# Tuning a nanobody against a single-stranded DNA binding protein

The target is a single-stranded DNA binding protein from the red algal family Acrochaetiaceae, possibly just one domain of it.

Target sequence: MNFCFLTAQIATWPEKYISKKGKLFTHFFIRVPNPKKGNPFFYIHASARQETALQLINWYARGDYILLEGHLRLNMSANRNYHLELNILRESPLVLEL

Starting nanobody: DVQLQESGGGSVQAGGSLTLSCTASGLTGRIAIMGWYRQAPGKERELIATILDSGAKIYKDSVQGRFIITRDNTGDNTKSTVTLQMNRLKPEDTAVYYCNTVLDPNGRQTWGQGTRVTVSS

Structure prediction before any mutation:
Amino acid sequence: MNFCFLTAQIATWPEKYISKKGKLFTHFFIRVPNPKKGNPFFYIHASARQETALQLINWYARGDYILLEGHLRLNMSANRNYHLELNILRESPLVLEL
Amino acid sequence: DVQLQESGGGSVQAGGSLTLSCTASGLTGRIAIMGWYRQAPGKERELIATILDSGAKIYKDSVQGRFIITRDNTGDNTKSTVTLQMNRLKPEDTAVYYCNTVLDPNGRQTWGQGTRVTVSS
Repeated sequence: MNFCFLTAQIATWPEKYISKKGKLFTHFFIRVPNPKKGNPFFYIHASARQETALQLINWYARGDYILLEGHLRLNMSANRNYHLELNILRESPLVLEL
Repeated sequence: DVQLQESGGGSVQAGGSLTLSCTASGLTGRIAIMGWYRQAPGKERELIATILDSGAKIYKDSVQGRFIITRDNTGDNTKSTVTLQMNRLKPEDTAVYYCNTVLDPNGRQTWGQGTRVTVSS
């Protein structure tokens, strides 16, 4: 079973996209918070469909912390181009309160 | 302040090629993400090609194999240039193309002013 539960920060705005089949879709970047000094964040391409996409587009902003459930994929394209993608199934806000 | 300068837009016949360039300057951190969005008249802005600081490249499916993103740095984090080689252009590639950056660690996202690309049949 390929299932991932991840806390992350939204790094770019979730943009609205309509597929050729007329389905609502979004993709954006998230980053994994890394408290280690001098280390960059890890950036992951994230995508969602239909209802989950609508929630991400409407209720979340760049900079928000978020809990994500979904499938993690390692995509490979021509010329040894690899990247991680999280296909989001469910989102929840990560509230940083006292 | 980060400043983005885009160039290379213009008009071309279908099947032709164009190369877009974007130079980021005034950097106050390292560039984590740099890439290109586009917006056609009456359509949503869409991400078309991106390069991460890891070297990973991400392309929209409709441009995969036709567009090539590359990044060149000056050897520090004060200046960076990204190019988008656009081959086998189609009328549906007609749009304003925007360069975009995300900086580490502050997470600030910066947009260029856009460069117009027109592909005629």

Both chains are numbered sequentially, without an antibody numbering scheme. The site lies across several target strands and their adjoining loops. At the start, the binder's CDR1 and CDR2 rest against target F29, Y43, H45 and H83, while CDR3 reaches target R31 and R62.

Every structure here, and every verdict on binding, is computed rather than measured. Each trial mutates the reference, the best design so far, which changes only when a variant improves on it.

## Trial 1: K57I + Q109E

The K57I + Q109E mutations boost predicted affinity. In CDR3, Q109 lies against target T12 and R62, whereas E109 keeps only R62, whose positive charge may suit an acid. CDR2 position 57 stays peripheral. The pose shifts, bringing binder I33 onto target T12 and binder I58 onto target H27. Neither mutation can be credited alone, and both enter the reference.

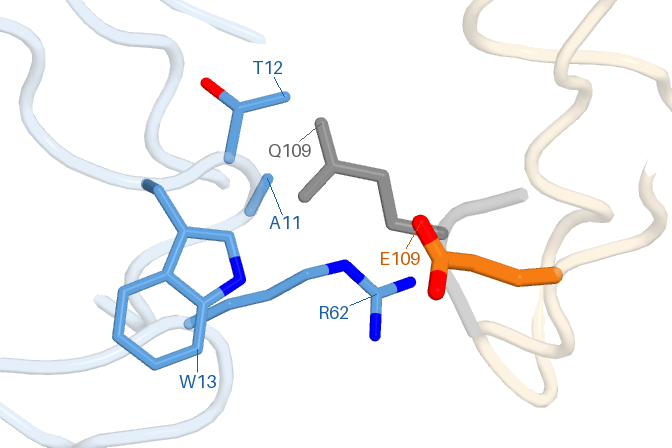
Q109E beside target A11, T12, W13 and R62, with the old side chain gray, the new one orange and target residues blue. Throughout, dashed lines are the polar contacts of just the one model drawn; the description keeps to bonds found in a majority of the models.

## Trial 2: A32R

For A32R, the predicted outcome is a gain of affinity. Alanine at this CDR1 position only rests on target Y43. Arginine preserves that contact and adds a hydrogen bond to the backbone of target F41, so its long reach and polar tip probably explain the gain. R32 joins the reference.

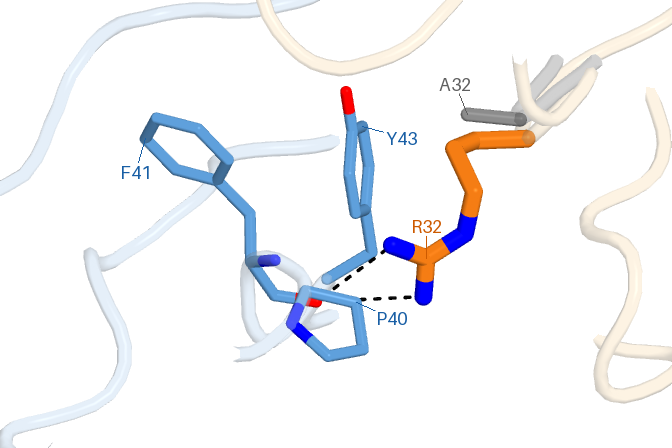
A32R with target P40, F41 and Y43.

## Trial 3: A56F + L103V + P105R

Computationally, the binder carrying A56F + L103V + P105R compares very unfavorably with the reference. No reliable pose emerges, so only the old contacts offer clues. Phenylalanine may crowd the spot where binder A56 meets target F29 and H83. R105 would add positive charge near target R31, which binder P105 hydrogen-bonds through its backbone and L103 only grazes.

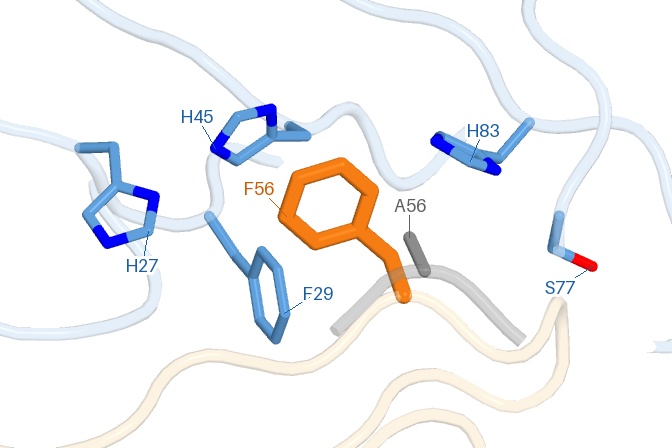
A56F with target H27, F29, H45, S77 and H83.

## Trial 4: P105Y + G107Y

The binder bearing P105Y + G107Y is predicted to engage the target less tightly than the reference does. These CDR3 positions give up their backbone hydrogen bonds to target R31 and R62. Y105 finds no stable partner, while Y107 spreads over target Q9, A11, R31, R62 and G63 and bonds to the target backbone at I10 and A11. Binder D104 stops packing against target Y43. Extra contacts need not make a better interface.

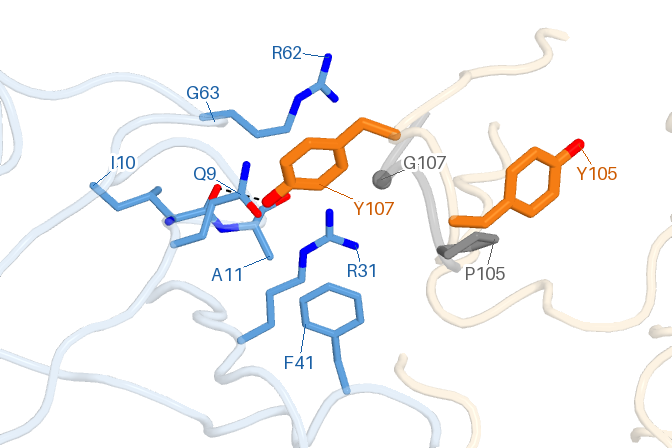
G107Y and P105Y with target Q9, I10, A11, R31, F41, R62 and G63.

## Trial 5: A56S + N106E + E109L

Swap in A56S + N106E + E109L and the model predicts a stronger binder. S56 gives up alanine's contact with target F29 but hydrogen-bonds to target H45 and stays against H83. E106 makes a backbone hydrogen bond to target R31, which N106 only brushes.

L109 loses glutamate's salt bridge to target R62, yet still rests against it and adds target W13. Binder framework residues Y37 and W111 also settle onto that tryptophan, suggesting a useful hydrophobic cluster. All three mutations are carried forward, their separate shares unknown.

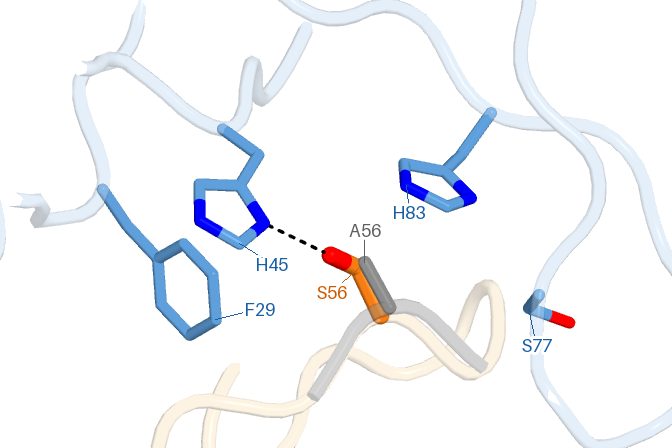
A56S with target F29, H45, S77 and H83.

## Trial 6: R32A

The R32A mutation severely compromises predicted affinity. Alanine still touches target Y43 but cannot bond to the F41 backbone. The pose shifts, separating binder I33, Y37 and L47 from target T12, W13 and E15. This single reversion suggests that the arginine helps hold the whole binder in position.

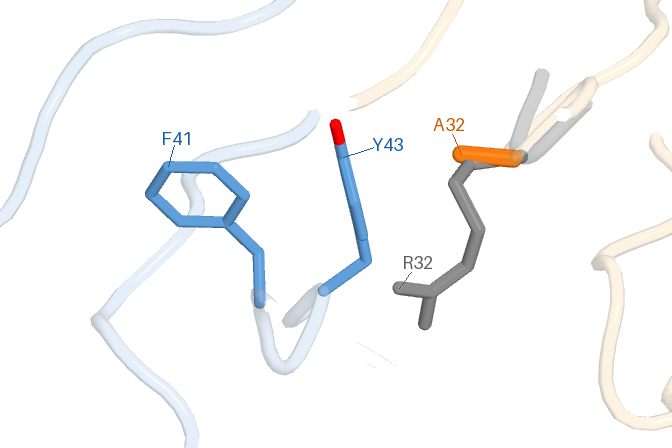
R32A with target F41 and Y43.

## Trial 7: P105G + E106K

For P105G + E106K, the prediction is a large loss of affinity. Both original residues hydrogen-bond to target R31 through their backbones, and the variant cannot be placed with confidence. Glycine may loosen CDR3, while lysine may be repelled by the target arginine.

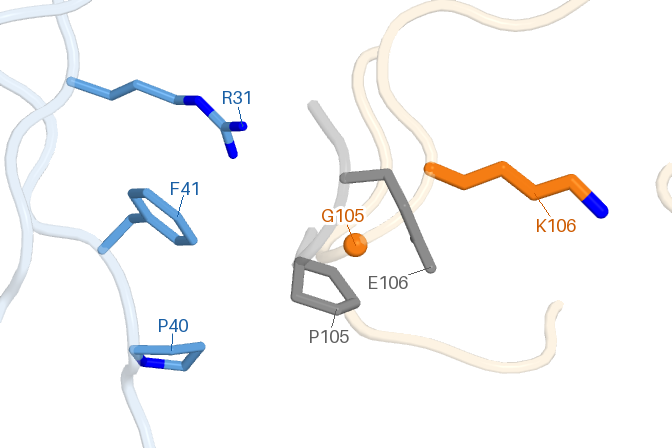
P105G and E106K, laid onto the reference pose, with target R31, P40 and F41.

## Trial 8: R32H + I58L + R108G

In the calculations, R32H + I58L + R108G fares far worse than the reference, leaving the pose uncertain. Histidine may be too short to replace binder R32's bond to target F41. Leucine changes the branching of binder I58, which fits against target H27, F28, F29 and H45. Binder R108 only skims target R62, though glycine could affect the loop's shape.

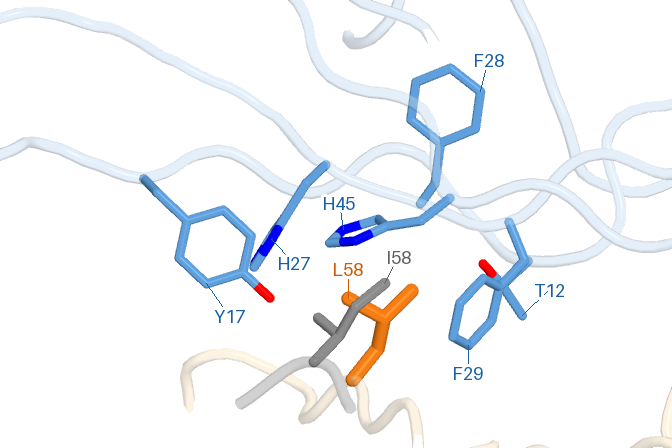
I58L with target T12, Y17, H27, F28, F29 and H45.

## Trial 9: S56D + Y59A

The binder bearing S56D + Y59A is expected to engage the target far less tightly, and has no dependable pose. Aspartate introduces charge where binder S56 meets target H45 and H83. Binder Y59 bonds to target Y17 through its backbone, which alanine retains, so that contact offers no direct explanation.

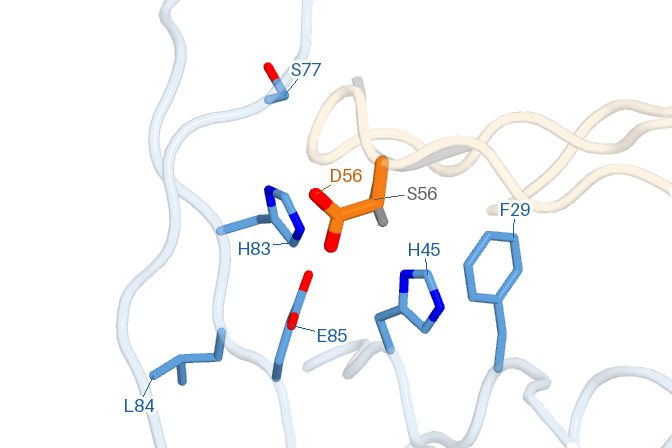
S56D, laid onto the reference pose, with target F29, H45, S77, H83, L84 and E85.

## Trial 10: R32A + S56A + E106P

Introduce R32A + S56A + E106P and predicted binding ends up much weaker. The hydrogen bonds from these positions to target F41, H45 and R31 all disappear, although P106 leans on R31. The binder shifts, and its Y37 leaves target W13. Since R32A alone is very costly, the other mutations' effects remain unclear.

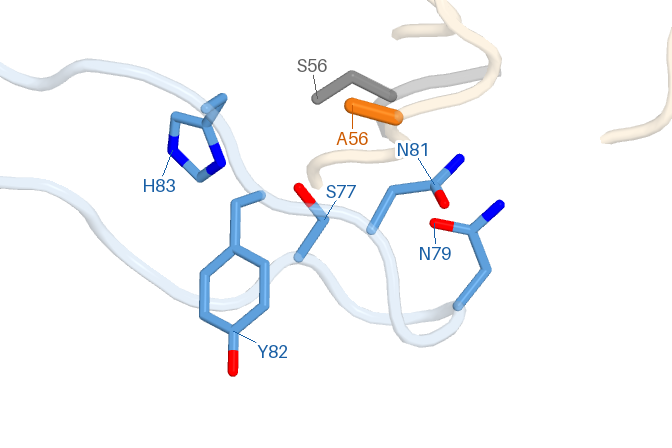
S56A, with the reference laid onto the new pose, beside target S77, N79, N81, Y82 and H83.

## Trial 11: R32T + T50I + D104N

The R32T + T50I + D104N mutations sharply reduce predicted affinity, and no convincing pose is found. Binder D104 forms a salt bridge with target R31 and hydrogen-bonds to Y43, and neutral asparagine cannot supply that charge pairing. T32 lacks arginine's reach, while I50 adds bulk where binder T50 meets target F29. Any of these could contribute.

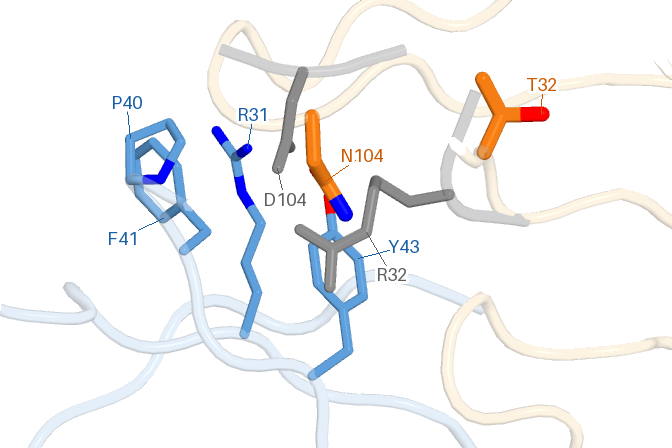
D104N and R32T, laid onto the reference pose, with target R31, P40, F41 and Y43.

## Trial 12: S56Y

For S56Y, the predicted outcome is a loss of affinity. Like serine, tyrosine hydrogen-bonds to target H45 and touches H83, and it also reaches N75 and S77. However, binder I33, Y37 and L47 lose target T12, W13 and E15. The larger ring apparently fits at the expense of contacts elsewhere.

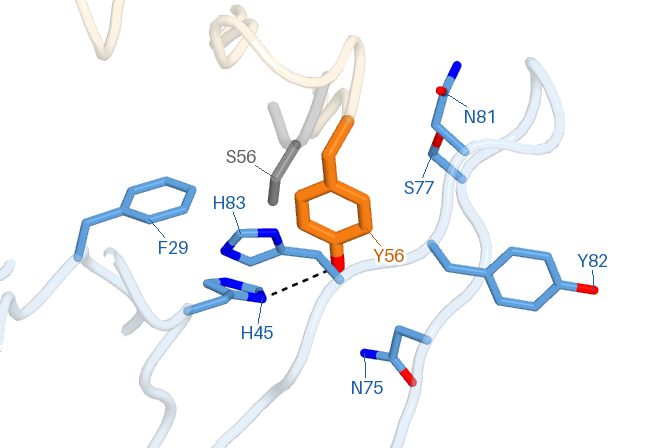
S56Y with target F29, H45, N75, S77, N81, Y82 and H83.

## Trial 13: R32A + S56A + G107L

Computationally, the binder carrying R32A + S56A + G107L compares unfavorably with the reference. L107 retains glycine's backbone bond to target R62 and adds packing against target Q9, A11 and R31. The alanines forfeit the bonds to target F41 and H45, and the pose shifts. The loss is milder than with R32A alone, but leucine's contribution is not isolated.

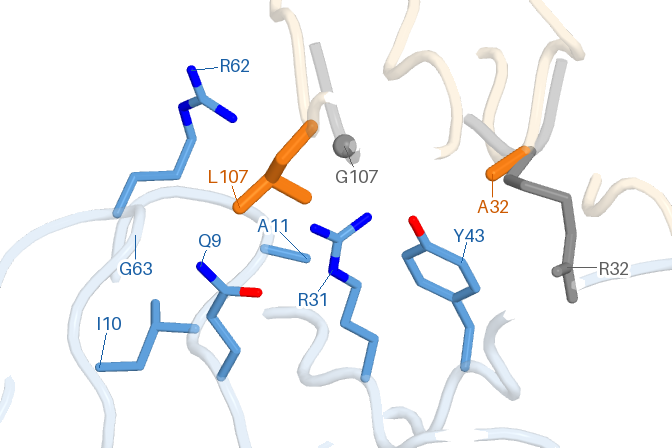
G107L and R32A with target Q9, I10, A11, R31, Y43, R62 and G63.

## Trial 14: S54N + S56A

The binder bearing S54N + S56A is modelled as engaging the target much less tightly. N54 gains a backbone hydrogen bond to target N81, which S54 hardly contacts, but A56 loses the bond to target H45. The pose moves, again parting binder I33, Y37 and L47 from target T12, W13 and E15.

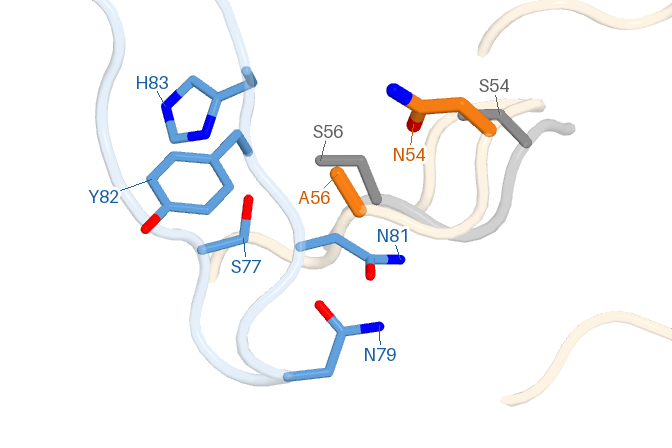
S56A and S54N, with the reference laid onto the new pose, beside target S77, N79, N81, Y82 and H83.

## Trial 15: I51L + S54A + V102L

With I51L + S54A + V102L, the design ends up a far weaker predicted binder, without a trustworthy pose. Binder I51 only grazes target F29, S54 lies near target N81 and H83, and V102 near target A11, Y43 and R62. Such light contacts do not explain the loss, which may involve the binder's own loop shapes.

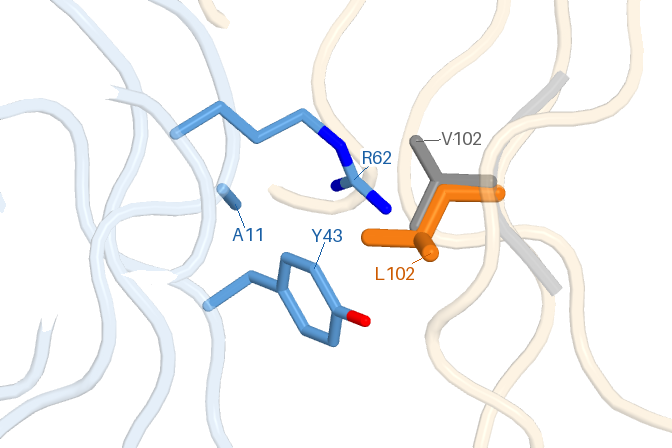
V102L, laid onto the reference pose, with target A11, Y43 and R62.

## Trial 16: G55E + P105F

The G55E + P105F mutations greatly compromise predicted affinity and leave the pose unresolved. Binder G55 has no consistent target partner, while P105 bonds to target R31 through its backbone. Replacing flexible glycine and rigid proline could reshape CDR2 and CDR3, respectively.

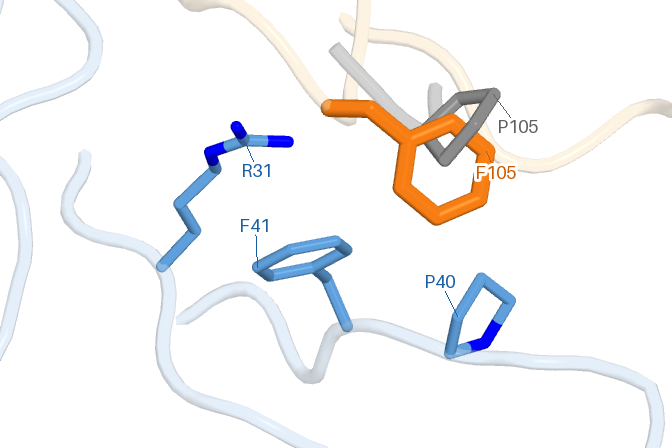
P105F, laid onto the reference pose, with target R31, P40 and F41.

## Trial 17: I33V + G55T + I58H

For I33V + G55T + I58H, the prediction is a steep loss of affinity, with no credible pose. Valine shortens binder I33, which covers target T12, F29 and Y43. Histidine puts a polar ring where binder I58 meets target H27, F28, F29 and H45, and threonine may restrict the backbone at binder position 55. Their effects cannot be separated.

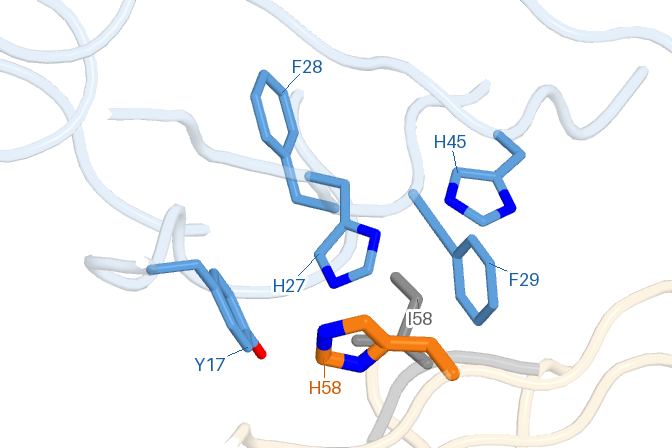
I58H, laid onto the reference pose, with target Y17, H27, F28, F29 and H45.

## The final design

The best design comes from trial 5 and carries A32R + A56S + K57I + N106E + Q109L. It is predicted to bind far better than the starting nanobody, with a confidently modelled interface.

Final sequence: DVQLQESGGGSVQAGGSLTLSCTASGLTGRIRIMGWYRQAPGKERELIATILDSGSIIYKDSVQGRFIITRDNTGDNTKSTVTLQMNRLKPEDTAVYYCNTVLDPEGRLTWGQGTRVTVSS

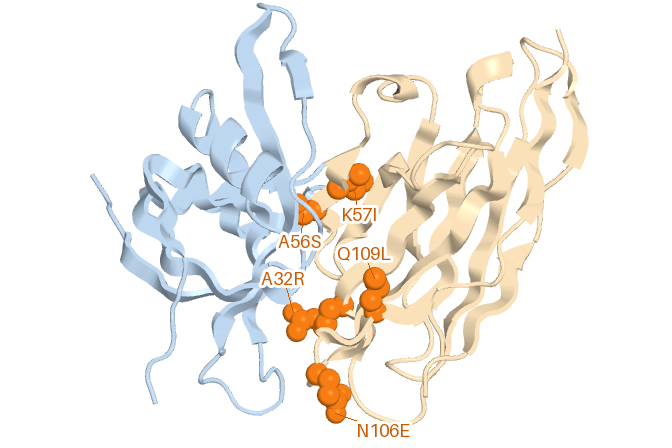
The final complex, with the target pale blue, the binder pale orange and side chains that differ from the start as orange spheres.

## What this target wants

The predictions most clearly favor arginine at binder position 32, reaching the target F41 backbone while resting on Y43. At binder position 56 they favor a small, neutral hydrogen-bonding residue beside target H45, with serine preferred over tyrosine.

With support only from contacts and combined mutations, they also favor binder I33 and I58 around target F29, and hydrophobic L109, Y37 and W111 against target W13. In CDR3, the preferred arrangement pairs acidic D104 with target R31, while P105, E106 and G107 offer backbone hydrogen bonds to target R31 and R62.

The predictions argue against shortening binder R32 or adding bulk at position 56, and more tentatively against replacing P105 or placing extra positive charge near target R31. New local contacts appear to be a poor trade when the binder loses its hold around target T12, W13 and E15.